Client: A helix-borne aspartate stands out at the site on my target, a UBX domain-containing protein from Mesangiospermae.

The target is: MQKASVLIRFPTGERKERRFNSSTTITSLYDYVDSLDCLKAEKYSLVSNFPRVTYGPEKHSQTLEEAGLHPQASLFIEIEQ

My starting nanobody is: QVQLVESGGGLVQAGGSLRLSCGASGTTFSLSEMGWYRQASGKQRELVASISSLGRTAYADSVKGRFTISRDNAKNTVYLQMNSLKPEDTAVYYCKALTFTLRGAERYWGQGTQVTVSS

Predicted structure:
Amino acid sequence: MQKASVLIRFPTGERKERRFNSSTTITSLYDYVDSLDCLKAEKYSLVSNFPRVTYGPEKHSQTLEEAGLHPQASLFIEIEQ
Amino acid sequence: QVQLVESGGGLVQAGGSLRLSCGASGTTFSLSEMGWYRQASGKQRELVASISSLGRTAYADSVKGRFTISRDNAKNTVYLQMNSLKPEDTAVYYCKALTFTLRGAERYWGQGTQVTVSS
């Protein structure tokens, strides 16, 4: 069973890190963020840098492994208007 | 616009069962990822169960084998069947809809329904 360590950076500067099974999906990352009750905005995306990748509609059902987010990933939250 | 209305909460003795319903209004239900969250007093909100638009389910370890999430797209409704309830399940339960658009993940919350499990 492969694990992925995912660091998520919030707009407040706060950082949260959690391990997930690499077989879980990008949607699971959004579910995790939503459990933290740290965002007031109704719309946001998870984004990586270098290269910039937005994990949105076309990617939400991919596994972390398929998305290249294992064994470690660093994402940030981009608030949408 | 998606609106979510929860029902089915209440007071129940340990070992009992409750069924929560979350009715959704809006055109995106069949494409939405649905979930149930709970928050006990003084604790962080946690994901309890989720169900994808294609019916794939996931559960928190603390509820596996006791809770079942399901959806009925014809009725725009998601359910949480809660069996073998324990006092530790006492919390406000929230329904969430998550829809992915070109502009990001849109999320909508219900107002919550209280579940209280007495010993």

Consultant: That is target D34, which forms salt bridges with binder K96 and R107 in CDR3. Numbering is sequential along each chain, without an antibody scheme. All structures and binding outcomes here are computed, and none is measured.

Client: Imagine the nanobody with E33->Y/G104->S/R107->Y. How does its predicted affinity compare?

Consultant: It is lower, so the start remains our baseline, the best design so far. No reliable pose emerges. Tyrosine cannot reproduce R107's salt bridge to target D34, a plausible cause, though the swaps come together.

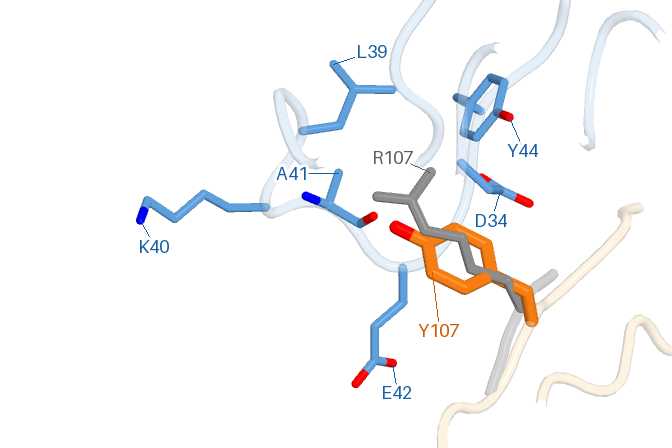
R107->Y is overlaid on the earlier pose near target D34 and Y44, with the old side chain gray, the new orange and target residues blue. Only one of the repeated predictions is pictured each time, with dashes for its possible hydrogen bonds; the text goes by what most predictions agree on, which may be fewer bonds.

Client: Does S50->R/R103->A leave predicted affinity intact?

Consultant: No, it drops, and the binder's placement becomes uncertain. S50 in CDR2 only grazes target D31, and R103 in CDR3 is similarly peripheral, so the old contacts explain little.

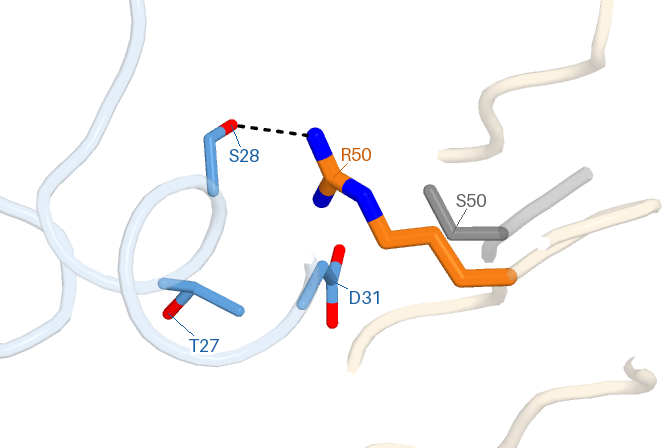
S50->R is shown with target T27, S28 and D31.

Client: Is R103->S/G104->L predicted to strengthen binding?

Consultant: No, it probably weakens it. Both original CDR3 residues brush target S45 and E80, and the mutant has no dependable pose to show why it suffers.

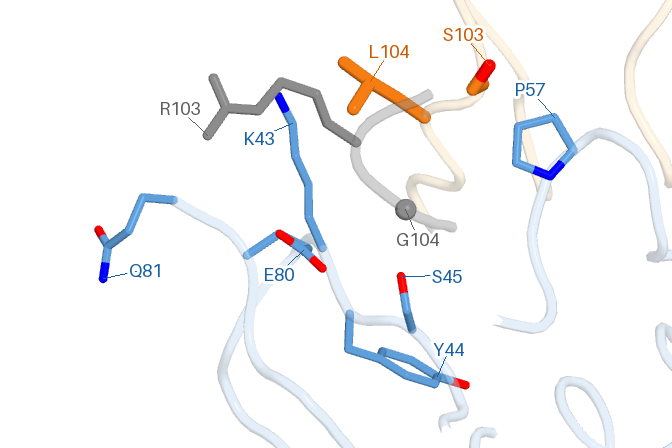
R103->S/G104->L is overlaid on the earlier pose near target Y44, S45 and E80.

Client: Is E33->N/G104->F modelled as a stronger or weaker binder?

Consultant: A far stronger one, and it becomes the baseline. Where glycine hardly reaches, F104 lies against target K43, Y44, E78, I79 and E80, while N33 in CDR1 eases away from target T27. Binder S50 gains a hydrogen bond to target D31, and binder R103 a salt bridge to target E78. The ring's coverage of the target strands probably helps, but neither swap is isolated.

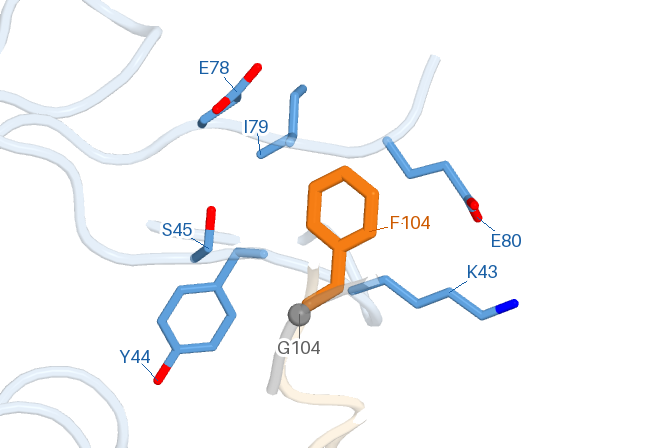
G104->F is shown with target K43, Y44, I79 and E80.

Client: Suppose the baseline takes L98->A/F104->L/R107->N. Where does predicted affinity land?

Consultant: Far lower, without a trustworthy pose. L98 normally rests on target Y30, F104 covers the strands, and R107 pairs with target D34. Shrinking all three probably strips away both packing and charge pairing.

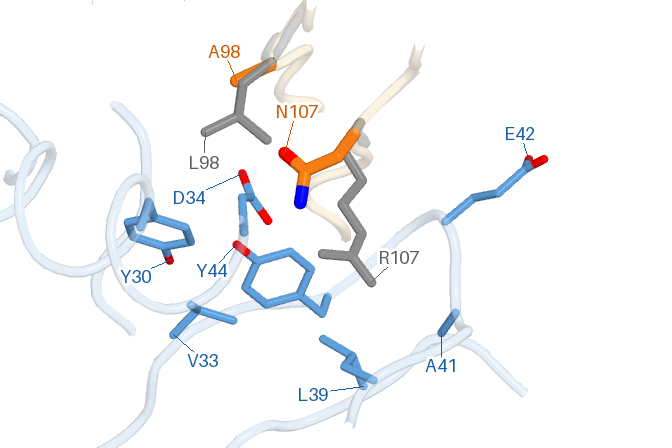
L98->A/R107->N is overlaid on the earlier pose near target Y30, D34 and Y44.

Client: Is predicted affinity unchanged by S50->A/K96->R/L102->M?

Consultant: No, it actually increases, and this mutant becomes the baseline. R96 keeps lysine's salt bridges to target D31 and D34, A50 gives up its hydrogen bond, and M102 makes no lasting contact. Arginine's broad charged group may span the aspartates better, though the contacts don't establish that.

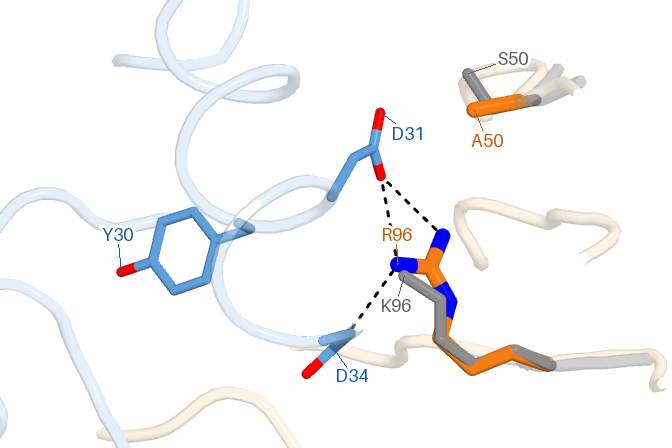
S50->A/K96->R is shown with target Y30, D31 and D34.

Client: Should I expect N33->Q/T101->N to strengthen binding?

Consultant: No, predicted binding weakens greatly, and no clear pose remains. N33 only skims target T27 and H60, and T101 skims target P57, so their contacts don't account for such a loss.

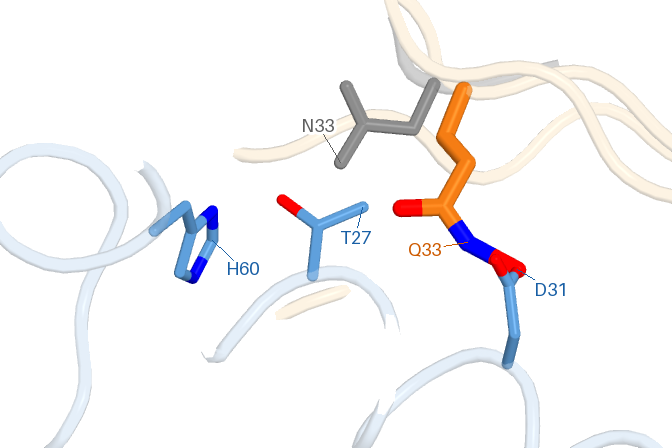
N33->Q is shown with target T27, D31 and H60.

Client: Which describes F100->L/A105->P in the predictions, stronger or weaker?

Consultant: Much weaker, with its placement unresolved. In the baseline's CDR3, F100 nestles against target Y30, P57 and H60, and A105 makes a backbone hydrogen bond with target Y44. Leucine lacks the aromatic ring and proline the amide hydrogen, so either could matter.

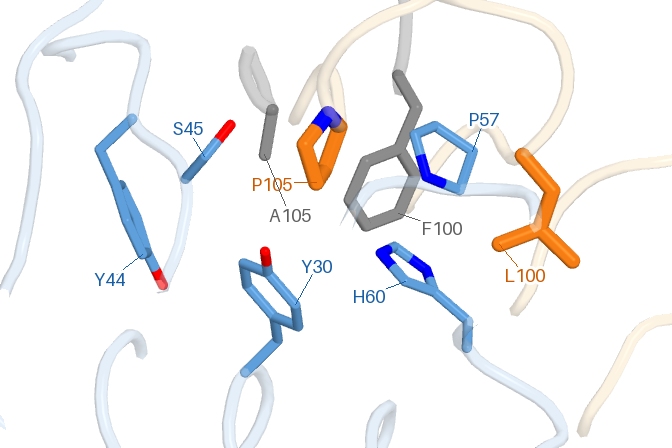
F100->L/A105->P is shown with target Y30, Y44, P57 and H60.

Client: Picture the baseline with just S32->T/A58->S. How does predicted affinity compare?

Consultant: It is higher, and both swaps carry forward. T32 in CDR1 stays off the target, while S58 in CDR2 now brushes target D31. Binder E106 gains a salt bridge to target K43, and binder R107 packing against target D34, so the benefit may be indirect.

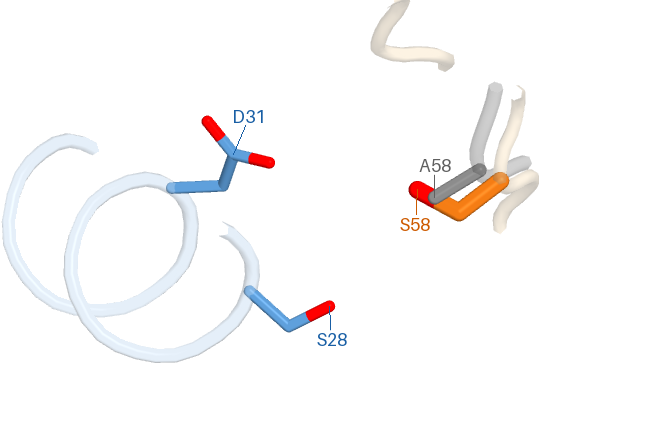
A58->S is shown with target S28 and D31.

Client: Does S30->R/T99->V leave predicted affinity where it is?

Consultant: No, it rises, giving a new baseline. Neither position, in CDR1 and CDR3 respectively, holds a steady target contact before or after, and binder R103 loses its bonds to target S45 and E78. The contacts leave this gain unexplained.

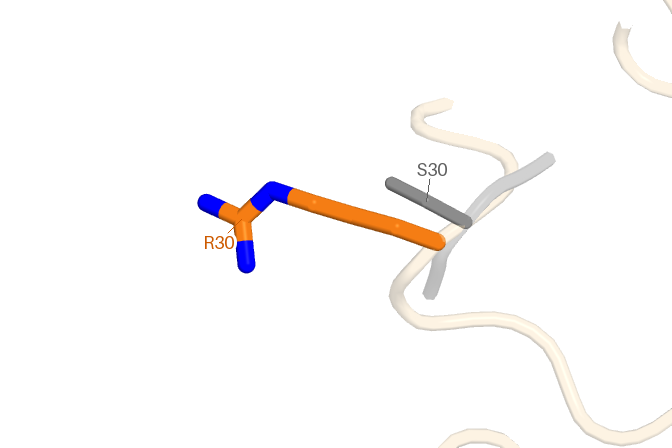
S30->R is shown with no target residue close enough to draw.

Client: Is R56->Q/R96->D expected to tighten binding?

Consultant: No, predicted binding is far weaker, with no credible pose. R56 in CDR2 normally leans on target T25. D96 would put a negative charge beside target D31 and D34, probably turning attraction into repulsion.

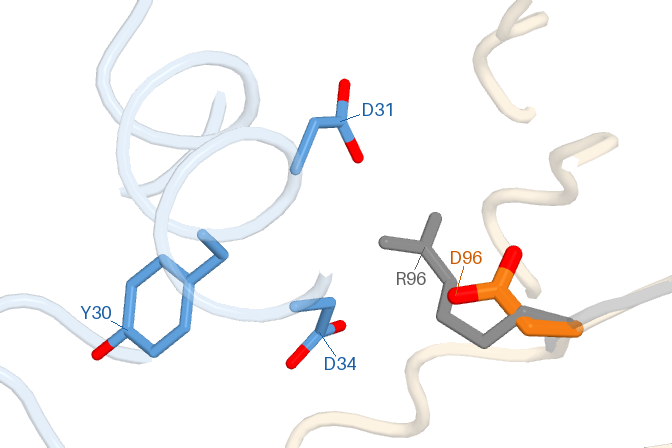
R96->D is overlaid on the earlier pose near target Y30, D31 and D34.

Client: Does S53->I/R96->L come out stronger or weaker?

Consultant: Far weaker in the predictions, and without a settled pose. S53 in CDR2 scarcely meets target H60. Leucine cannot form R96's salt bridges, which suggests that merely avoiding a negative charge there is insufficient.

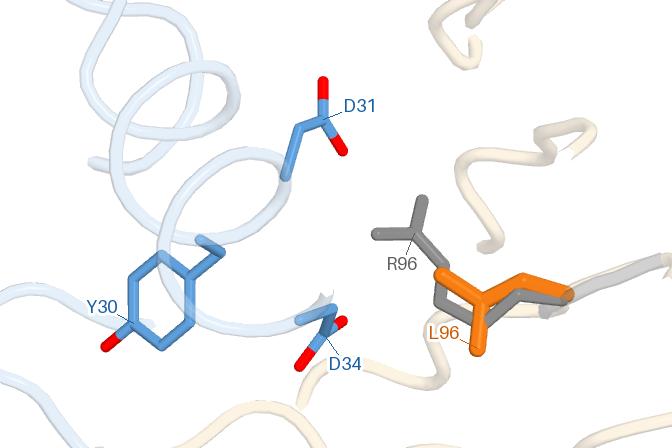
R96->L is overlaid on the earlier pose near target Y30, D31 and D34.

Client: Imagine only L54->G/F100->T changes. What happens to predicted affinity?

Consultant: It falls sharply. T100 still meets target P57 and H60 but loses target Y30 and G56, while G54 in CDR2 sheds only a faint touch on target S61. Threonine seems too small to cover the ring's patch.

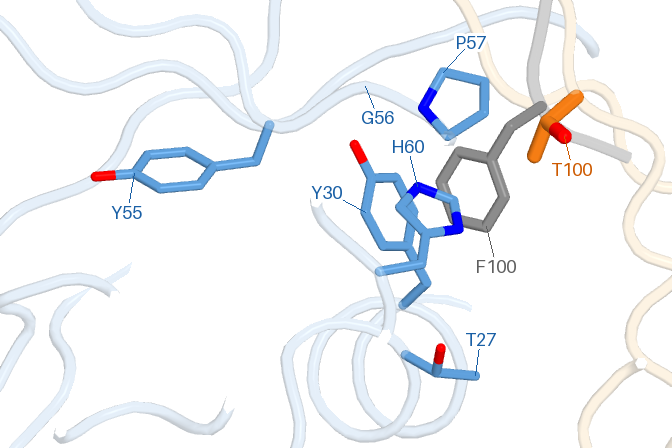
F100->T is shown with target Y30, G56, P57 and H60.

Client: Does R96->K/A105->P preserve predicted affinity?

Consultant: No, it drops. K96 retains the salt bridges, but P105 loses the backbone hydrogen bond to target Y44, and binder R107 loses those to target L39 and A41. Proline probably disturbs this stretch of CDR3, though lysine may contribute.

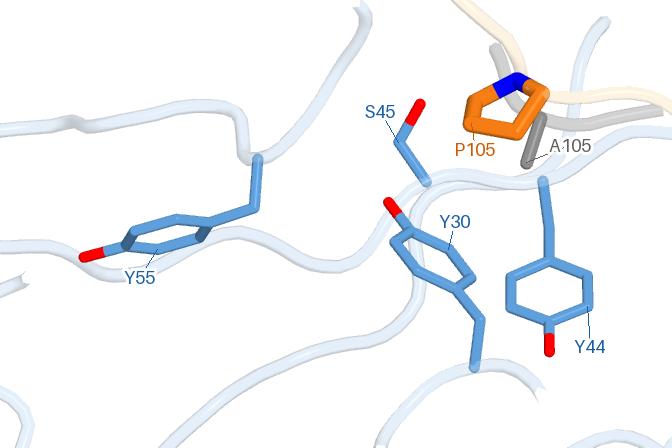
A105->P is shown with target Y30, Y44 and S45.

Client: Is stronger binding predicted for N33->T/R96->K/F104->P?

Consultant: No, much weaker binding, with no convincing pose. In the baseline, N33 sits against target T27 and F104 against the strands. Proline removes the aromatic ring and constrains the backbone, which may be the main cost.

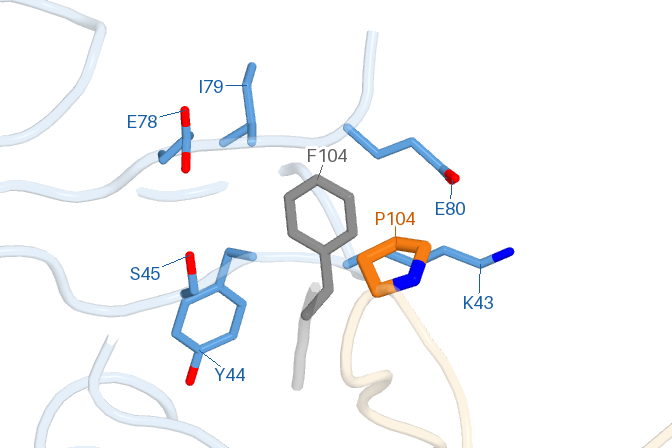
F104->P is overlaid on the earlier pose near target K43, Y44, I79 and E80.

Client: Is F100->V/E106->Y computed to be stronger or weaker than the baseline?

Consultant: Far weaker. V100 keeps target G56, P57 and H60 but, like threonine, misses target Y30. Y106 still lies against target K43, though without a complementary charge. Either loss could contribute.

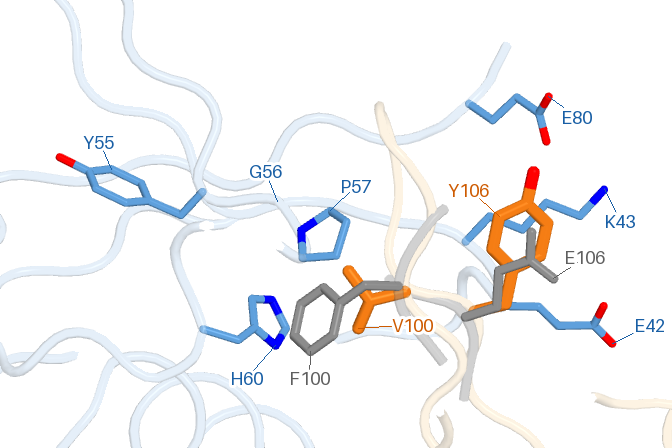
F100->V/E106->Y is shown with target K43, G56, P57 and H60.

Client: Consider a mutant differing only by R96->K/M102->L/F104->G. How does predicted affinity compare?

Consultant: It is lower. K96 keeps the salt bridges and L102 the light touch on target P57, but G104 gives up the packing on the strands. The missing ring is the likeliest cause, although the other swaps may share it.

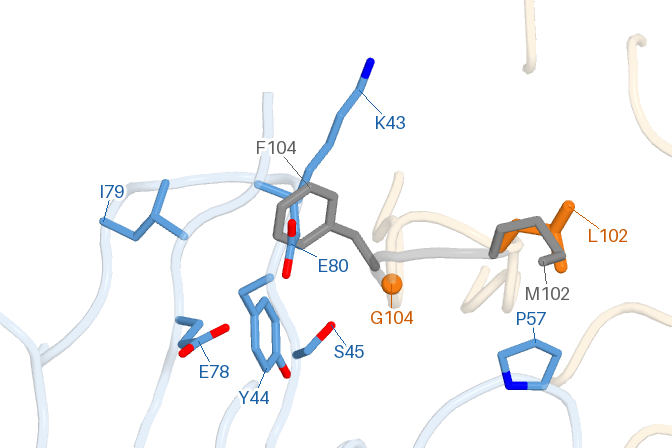
M102->L/F104->G is shown with target K43, Y44, P57 and E80.

Client: Does predicted affinity stay intact with A105->M/R107->H?

Consultant: No, it drops steeply, and the pose is undetermined. Histidine, shorter and mostly neutral, probably cannot replace R107's bonds to target D34 and the backbone of target L39 and A41. Methionine may also crowd target Y30.

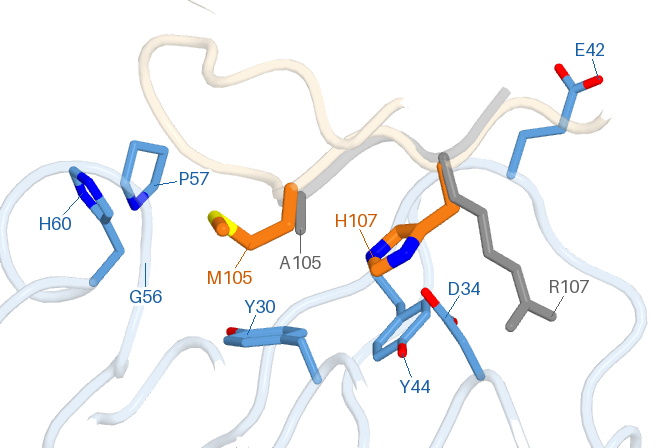
A105->M/R107->H is shown with target Y30, D34, E42 and Y44.

Client: Is R56->P/R96->Y/A105->M likely to improve predicted binding?

Consultant: No, it weakens greatly, leaving no reliable placement. Tyrosine removes the charge facing target D31 and D34, proline may disrupt packing at target T25, and methionine adds bulk beside target Y30. Their shares cannot be separated.

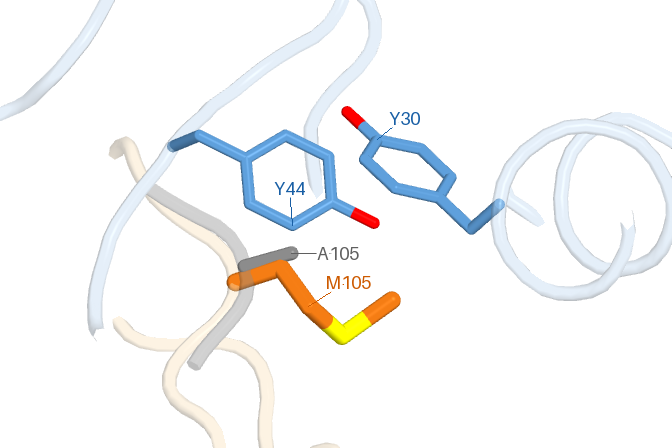
A105->M is shown with target Y30 and Y44.

Client: Which design is best overall?

Consultant: The baseline carrying S30->R/S32->T/E33->N/S50->A/A58->S/K96->R/T99->V/L102->M/G104->F. It is predicted to bind far better than the start, with a confidently modelled interface.

Its sequence is: QVQLVESGGGLVQAGGSLRLSCGASGTTFRLTNMGWYRQASGKQRELVAAISSLGRTSYADSVKGRFTISRDNAKNTVYLQMNSLKPEDTAVYYCRALVFTMRFAERYWGQGTQVTVSS

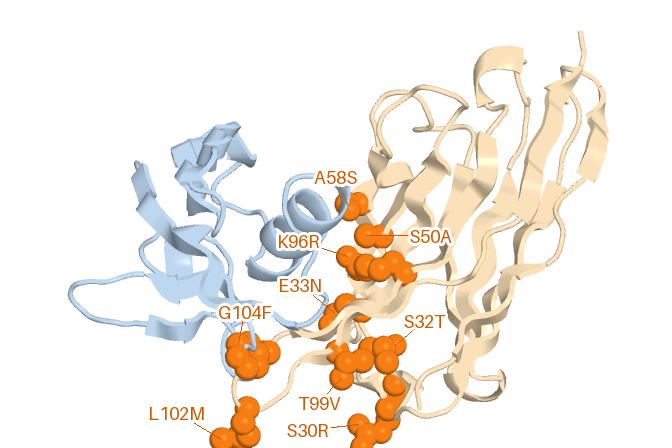
The final complex shows the target in pale blue, the binder in pale orange and side chains that differ from the start as orange spheres.

Client: What does this target want from a binder?

Consultant: The predictions favor an interface carried by CDR3, supported by framework Y37, R45 and W109 around target D34. They favor positive charge at binder positions 96 and 107, with arginine at both in the best design, facing the target's helical aspartates. They also favor aromatic rings, with F100 reaching target Y30 and F104 covering the strands, and a small residue at 105 whose backbone can bond to target Y44.

Because the swaps come in groups, each preference is an inference. On that footing, the predictions argue against neutral or acidic residues at 96, replacing R107, shrinking F100 or F104, and putting proline or a bulky side chain at 105.